Target, a PARP catalytic domain-containing protein from the Acinetobacter calcoaceticus/baumannii complex: MYTQNDIQAYFEHLQNIDNSELNHPLYQNSNIFFHGTSLENYKKILKSGFKKEHSQFQACYFNKSIRISQKYAISKSETSPVLIAVNLDFIFSNEEYKEKYQLKDTDLKIHSDIPADKIIHVIYL

Starting minibinder, 63 residues: MEIKRRIFEMHDRLVDLWLTDREAFKKERKAFRALLRYYIETYGFGDDPEDADFFSRFANDKQ

The predicted pose of the binder on its target:
């Protein structure tokens, strides 16, 4: 039950380097993950969703850490990096997906398309 | 693997540069992307699954 405003506040809270991701309820008590990319790619994702066919390993990549996702966003785009917040409850609550993802530390790899309606918020960096 | 280590170190430095020195960030990011492209074209994704996942995140991205 996290809103766009909740996610924006979480991002702003973490801009202070002294604040910890690990102790925040949004990190501990949700299946909200982040994808860092360019604005150009976000526009495609918003239209068609995340498509596993666009990657070498037929997977969509997400990270629980906003800071790690930010690293990917700024490395992929100099001028228009964005962070996309997605609700992945349907992945973790559905037996159908049990064998279709790997979570290692904060890094989530999903061998399935993710619909655009799972996007909660986008942060323009 | 000296080149691979340099790629990961450059990637890690980008956030600090982005926050503190945008001109240095632009230069370093450009160098990072060039070295990454060279590595993938020369050595592919390699056999280490973590490395392969890292490189895969950039393979479909022109920037």
């Amino acid at each position: 039950m996290y809103t766009q405003n909740d996610i924006q506040a979480y991002f702003e809270h973490l801009q202070n380097i002294d604040n910890s991701e690990l102790n925040h309820p949004l990190y501990q008590n949700s299946n909200i993950f982040f994808h860092g990319t360019s604005l150009e790619n976000y526009k495609k994702i918003l239209k068609s969703g995340f498509k596993k066919e666009h990657s070498q390993f037929q997977a969509c990549y997400f990270n629980k850490s906003i800071r790690i996702s930010q690293k990917y966003a700024i490395s992929k785009s100099e001028t228009s990096p964005v962070l996309i917040a997605v609700n992945l409850d349907f992945i973790f609550s559905n037996e159908e997906y049990k064998e279709k993802y790997q979570l290692k530390d904060t890094d989530l790899k999903i061998h399935s398309d993710i619909p655009a309606d799972k996007i909660i918020h986008v942060i323009y960096l | 693997m000296e080149i691979k280590r340099r790629i990961f170190e450059m990637h890690d430095r980008l956030v600090d540069l982005w926050l503190t020195d945008r001109e240095a960030f632009k230069k370093e990011r450009k160098a990072f992307r060039a070295l990454l492209r060279y590595y993938i074209e020369t050595y592919g994704f390699g056999d280490d699954p973590e490395d392969a996942d890292f490189f895969s995140r950039f393979a479909n991205d022109k920037q």

The site centres on the target's helical stretch from Q70 to K76 and the adjoining loop residues S77 and E78, which face the binder's first two helices. The binder's third helix reaches target Y72, the loop residue F57, and the strand residues Y61, K104, D107 and K109. All structures and binding outcomes here are computed rather than measured.

## Trial 1: D53L

If you make D53L, predicted binding drops sharply. Binder D53, in helix 3, hydrogen-bonds to target Y61 and forms a salt bridge with K109, packing against both. Leucine can make neither polar interaction, which probably explains why the variant has no reliable pose.

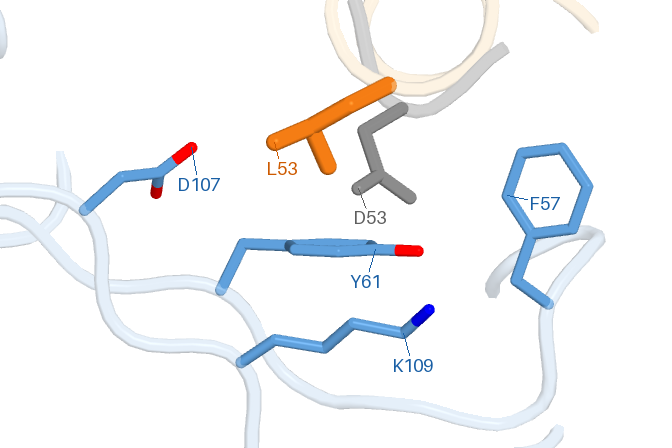
D53L near target Y61 and K109, with the old side chain gray, the new one orange and target residues blue. Dashes in these pictures mark polar contacts in a single prediction; the text goes by what most predictions agree on, which may be fewer bonds.

## Trial 2: D53F

With D53F, the binder is expected to bind far more loosely, and again no convincing pose emerges. An aromatic ring could in principle stack on target Y61, but that apparently cannot replace the carboxylate's hydrogen bond and charge pairing.

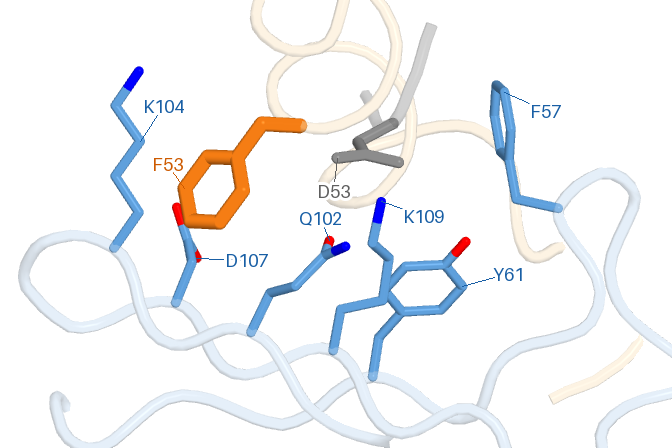
D53F with target F57, Y61, D107 and K109.

## Trial 3: L14Q

Against the working design, still the starting sequence, L14Q is predicted to be worse. Binder L14, in helix 1, packs against target S75. Glutamine hydrogen-bonds to that serine and touches I74, but binder V15 loses contact with target I74, and binder F25 with target E78. The new bond seems not to repay the disturbed packing.

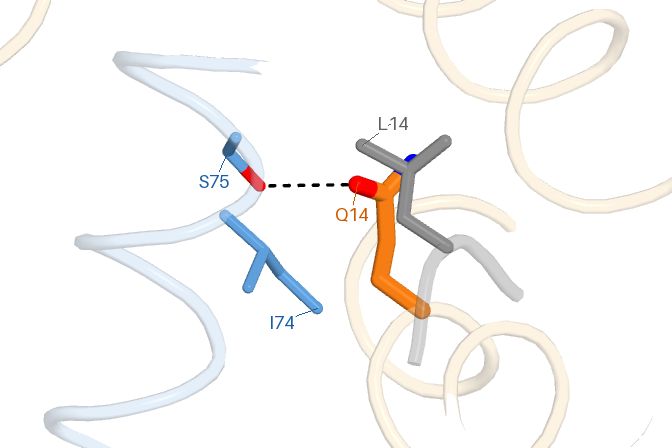
L14Q beside target I74 and S75.

## Trial 4: R33L

R33L leaves the binder roughly on par with the working design in predicted binding. Binder R33, in helix 2, only grazes target S75 and K76, and leucine just brushes S75, so there is probably little to lose. The substitution is not kept.

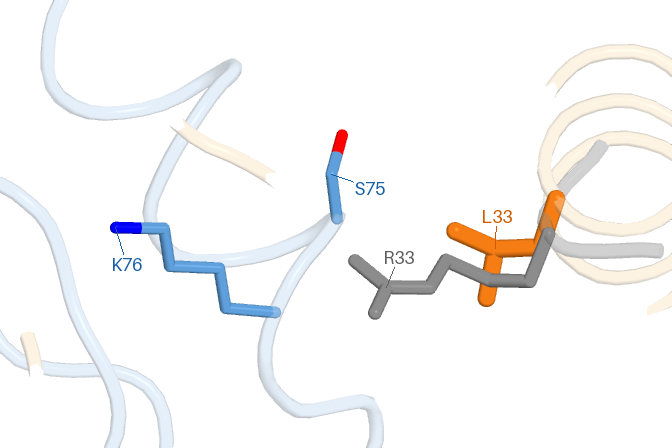
R33L beside target S75 and K76.

## Trial 5: E50D

Modelled binding after E50D remains comparable. Binder E50, in helix 3, packs against target K104 and forms a salt bridge with it. The shorter aspartate gives up the packing but keeps the bridge, suggesting that reach matters little here. The working design retains E50.

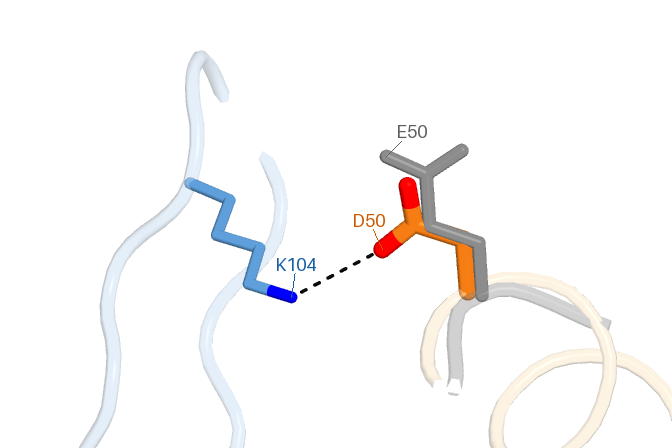
E50D opposite target K104.

## Trial 6: D61Y

D61Y is a predicted step backward. Binder D61, in the tail after helix 3, lies only lightly against target N41 and K76, and tyrosine finds no stable contact. Removing a negative charge near K76 may matter, but such faint contacts do not settle the cause.

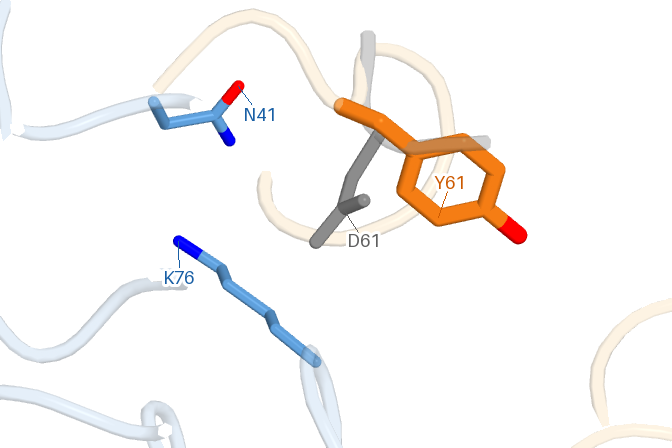
D61Y with target N41 and K76.

## Trial 7: R29E/R33T

If you make R29E/R33T, computed binding falls a long way, and the pose becomes uncertain. Binder R29, in helix 2, hydrogen-bonds to the backbone of target I74, S75 and K76 and packs against S75, S77 and E78. Carbonyls at the end of a helix welcome donors, whereas glutamate offers none and brings a negative charge near E78. That makes R29E the likelier cause, though R33T is not tested separately.

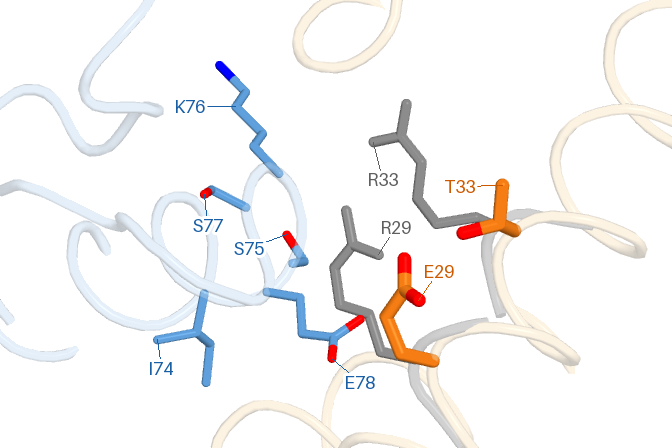
R29E/R33T laid onto the earlier design's pose, with target I74 through E78.

## Trial 8: H11E

With H11E, the binder is expected to hold the target more loosely. Binder H11, in helix 1, packs against target K71 and Y72 and hydrogen-bonds to S75; glutamate keeps only the K71 packing. Binder L14, F54 and F58 also lose contacts with target S75, Y72 and K76, respectively. Binder W18 gains target P81 and binder R33 bonds to target S75, but these gains apparently cannot offset losing the ring.

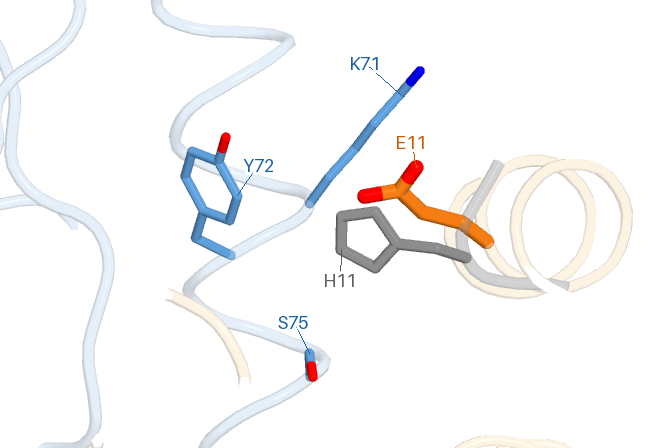
H11E against target K71, Y72 and S75.

## Trial 9: F32Y

Relative to the working design, F32Y comes out worse in the prediction. Binder F32, in helix 2, packs against target S75, which tyrosine scarcely reaches, and binder F54 loses its contact with target Y72. The added hydroxyl may be awkward to accommodate, shifting the nearby packing.

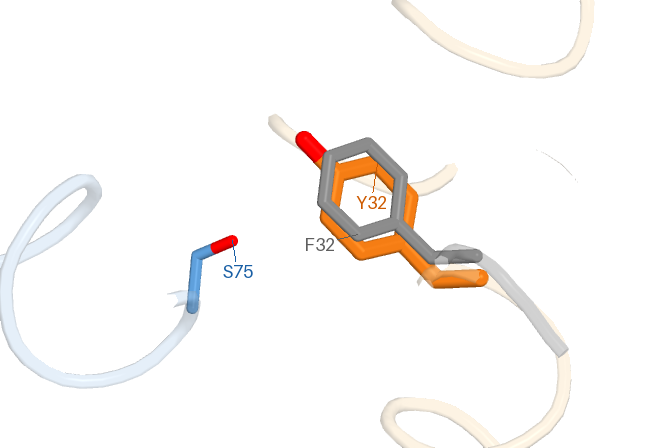
F32Y beside target S75.

## Trial 10: L14I/R29G

L14I/R29G presumably makes the binder far inferior, with no dependable pose in the model. Glycine removes all of binder R29's side-chain bonds to the target backbone and tends to destabilize helices. Isoleucine changes the shape of a binder residue resting on target S75. The glycine looks more disruptive, but the effects cannot be separated.

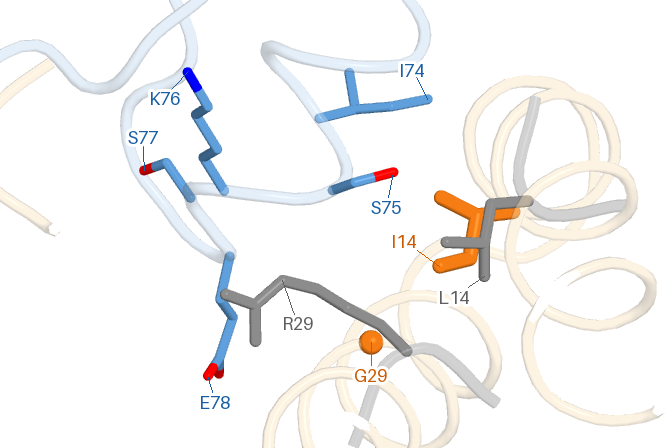
L14I/R29G with target I74 through E78.

## Trial 11: R57H

Predicted binding deteriorates after R57H. Binder R57, in helix 3, packs against target Y61 and Y72 and forms a salt bridge with D107. Histidine keeps the packing and adds a backbone hydrogen bond to target K76, but has only a hydrogen bond to D107. Binder D53 also loses its bond to target Y61 and its packing on K109. The long, charged arginine seems to support this whole polar network.

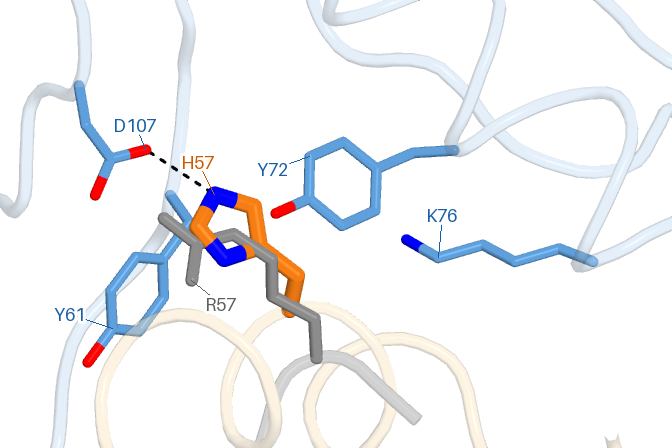
R57H among target Y61, Y72, K76 and D107.

## Trial 12: D53W

D53W is a large predicted step backward, without a trustworthy pose. Tryptophan can donate a hydrogen bond, but it is bulky and cannot pair with the charge of target K109. Three hydrophobic replacements now suggest that this spot suits a small acid.

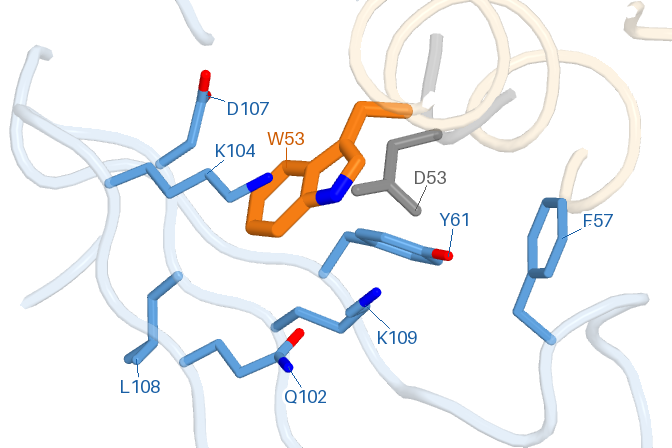
D53W with target F57, Y61, D107 and K109.

## Trial 13: F32W/Q63E

If you make F32W/Q63E, predicted binding stays about where it is. Binder W32 packs against target S75 as phenylalanine does. The binder's terminal Q63 hardly meets target K76, whereas E63 packs against S77 and hydrogen-bonds to the E78 backbone. Binder R33 gains a bond to the target S75 backbone and binder D61 a salt bridge with target K76, while binder L14 loses contact with S75. The extra contacts bring no clear benefit, and neither substitution is kept.

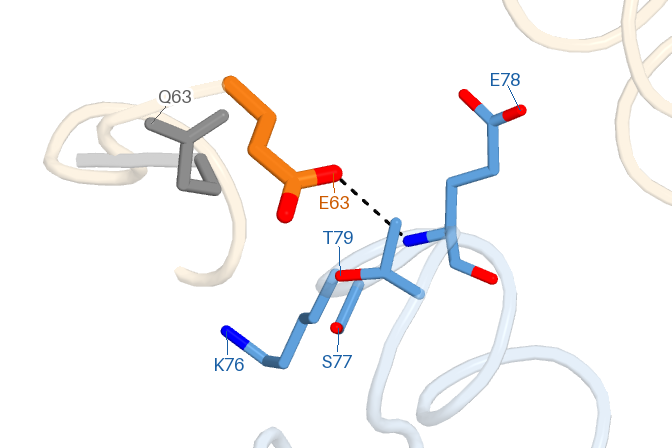
Q63E near target K76, S77 and E78.

## Trial 14: R29M/Q63S

With R29M/Q63S, the binder is expected to bind more loosely, and its placement is uncertain. Methionine is long and flexible like arginine, but its side chain cannot donate hydrogen bonds to the target backbone. Since binder Q63 makes so little contact, the missing donor is the more plausible cause, though this pair cannot prove it.

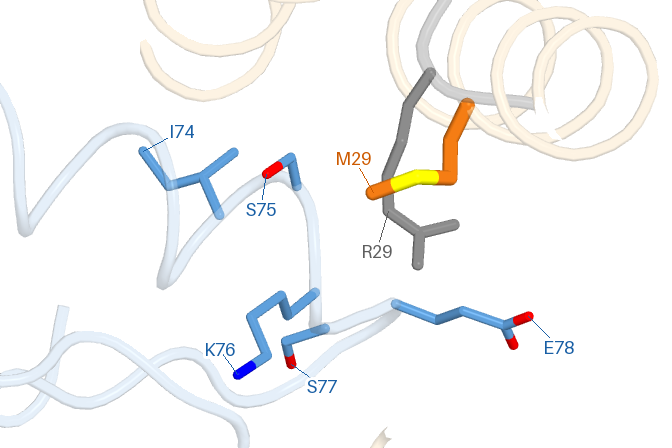
R29M with target I74 through E78.

## Trial 15: H11F/R29H

Compared with the working design, H11F/R29H is predicted to bind better. Binder F11 gives up the hydrogen bond to target S75 but packs against K71, Y72 and S75. Binder H29 keeps hydrogen bonds to the target I74 and S75 backbone and packs against S75 and E78, losing the K76 and S77 contacts. Binder R33 gains a bond to the S75 backbone.

Unlike glutamate, glycine and methionine, histidine preserves a side-chain donor at 29, and unlike glutamate, phenylalanine preserves a ring at 11. Neither can take the credit alone, and both enter the working design.

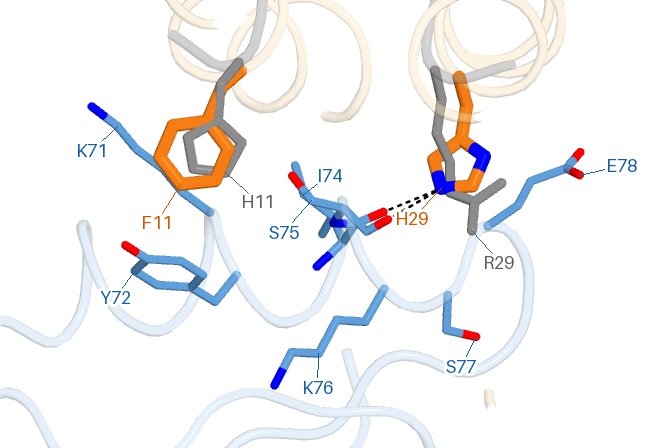
H11F/R29H with target K71, Y72 and I74 through E78.

## Trial 16: K62D

K62D presumably makes the binder superior to the new working design. Binder K62, in the tail, has no lasting target contact. Aspartate forms a salt bridge with target K76 and a backbone-to-backbone hydrogen bond with H54, while binder Q63 gains a backbone hydrogen bond to target H35. Reversing the charge near a target lysine plausibly helps the tail settle. K62D is carried forward.

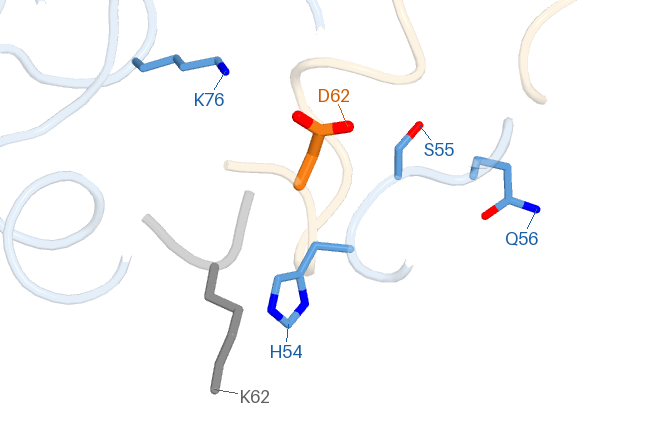
K62D with the old binder laid onto the new pose, near target H54, S55, Q56 and K76.

## Trial 17: V15A

Computed binding improves after V15A. Binder V15, in helix 1, packs against target K71 and I74. Alanine keeps only K71, but binder W18 gains contact with target P81. The smaller, helix-favoring residue may let the helix seat more comfortably, although the contacts explain the gain only partly. V15A is kept.

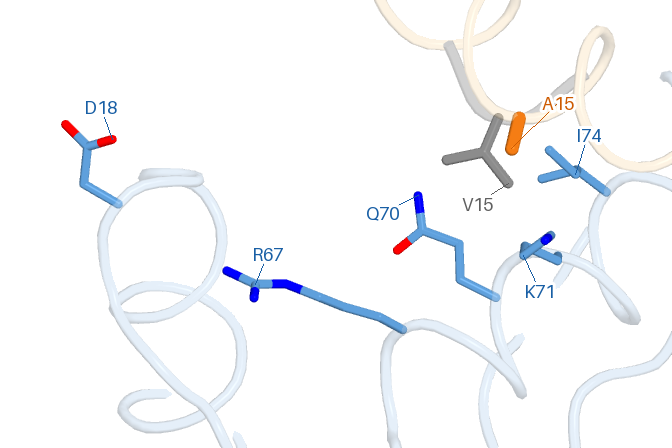
V15A near target Q70, K71 and I74.

## What this target wants from a binder

The best design carries H11F/V15A/R29H/K62D and is predicted to bind far better than the start, with a confidently modelled interface.

Final sequence: MEIKRRIFEMFDRLADLWLTDREAFKKEHKAFRALLRYYIETYGFGDDPEDADFFSRFANDDQ

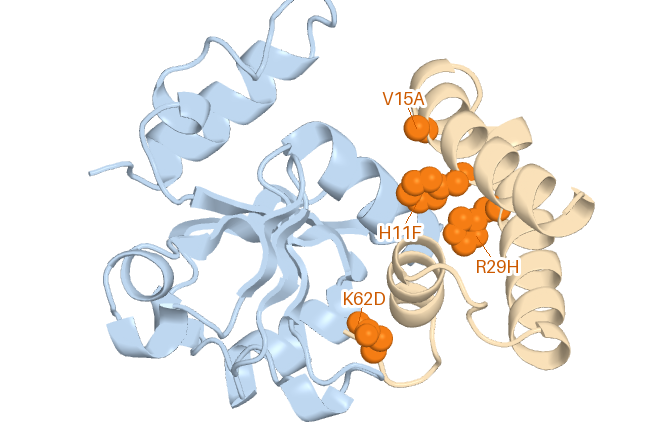
The final complex, with the target pale blue, the binder pale orange and the side chains that differ from the start as orange spheres.

Along the target's K71 to E78 stretch, the predictions favor a ring at binder position 11, a small residue at 15, and a hydrogen-bond donor at 29 facing the backbone. Binder W18, F25, F32, F54 and F58 supply the surrounding aromatic packing, and binder D12 pairs with target K71.

On the target's strands, they favor a small acid at binder 53 for Y61 and K109, and arginine at binder 57 for D107. Either acid serves at binder 50, opposite target K104.

In the binder's tail, they favor aspartate at 61 and 62. In the final model, binder D62 keeps its backbone bond to target H54 but not the K76 salt bridge, and binder Q63 nestles among target H35, T37, N41, I45, F50 and H54.

The predictions argue against hydrophobic residues at binder 53, side chains without a donor at 29 (tested only in pairs), glutamate at 11, glutamine at 14, histidine at 57, and tyrosine at 32 or 61.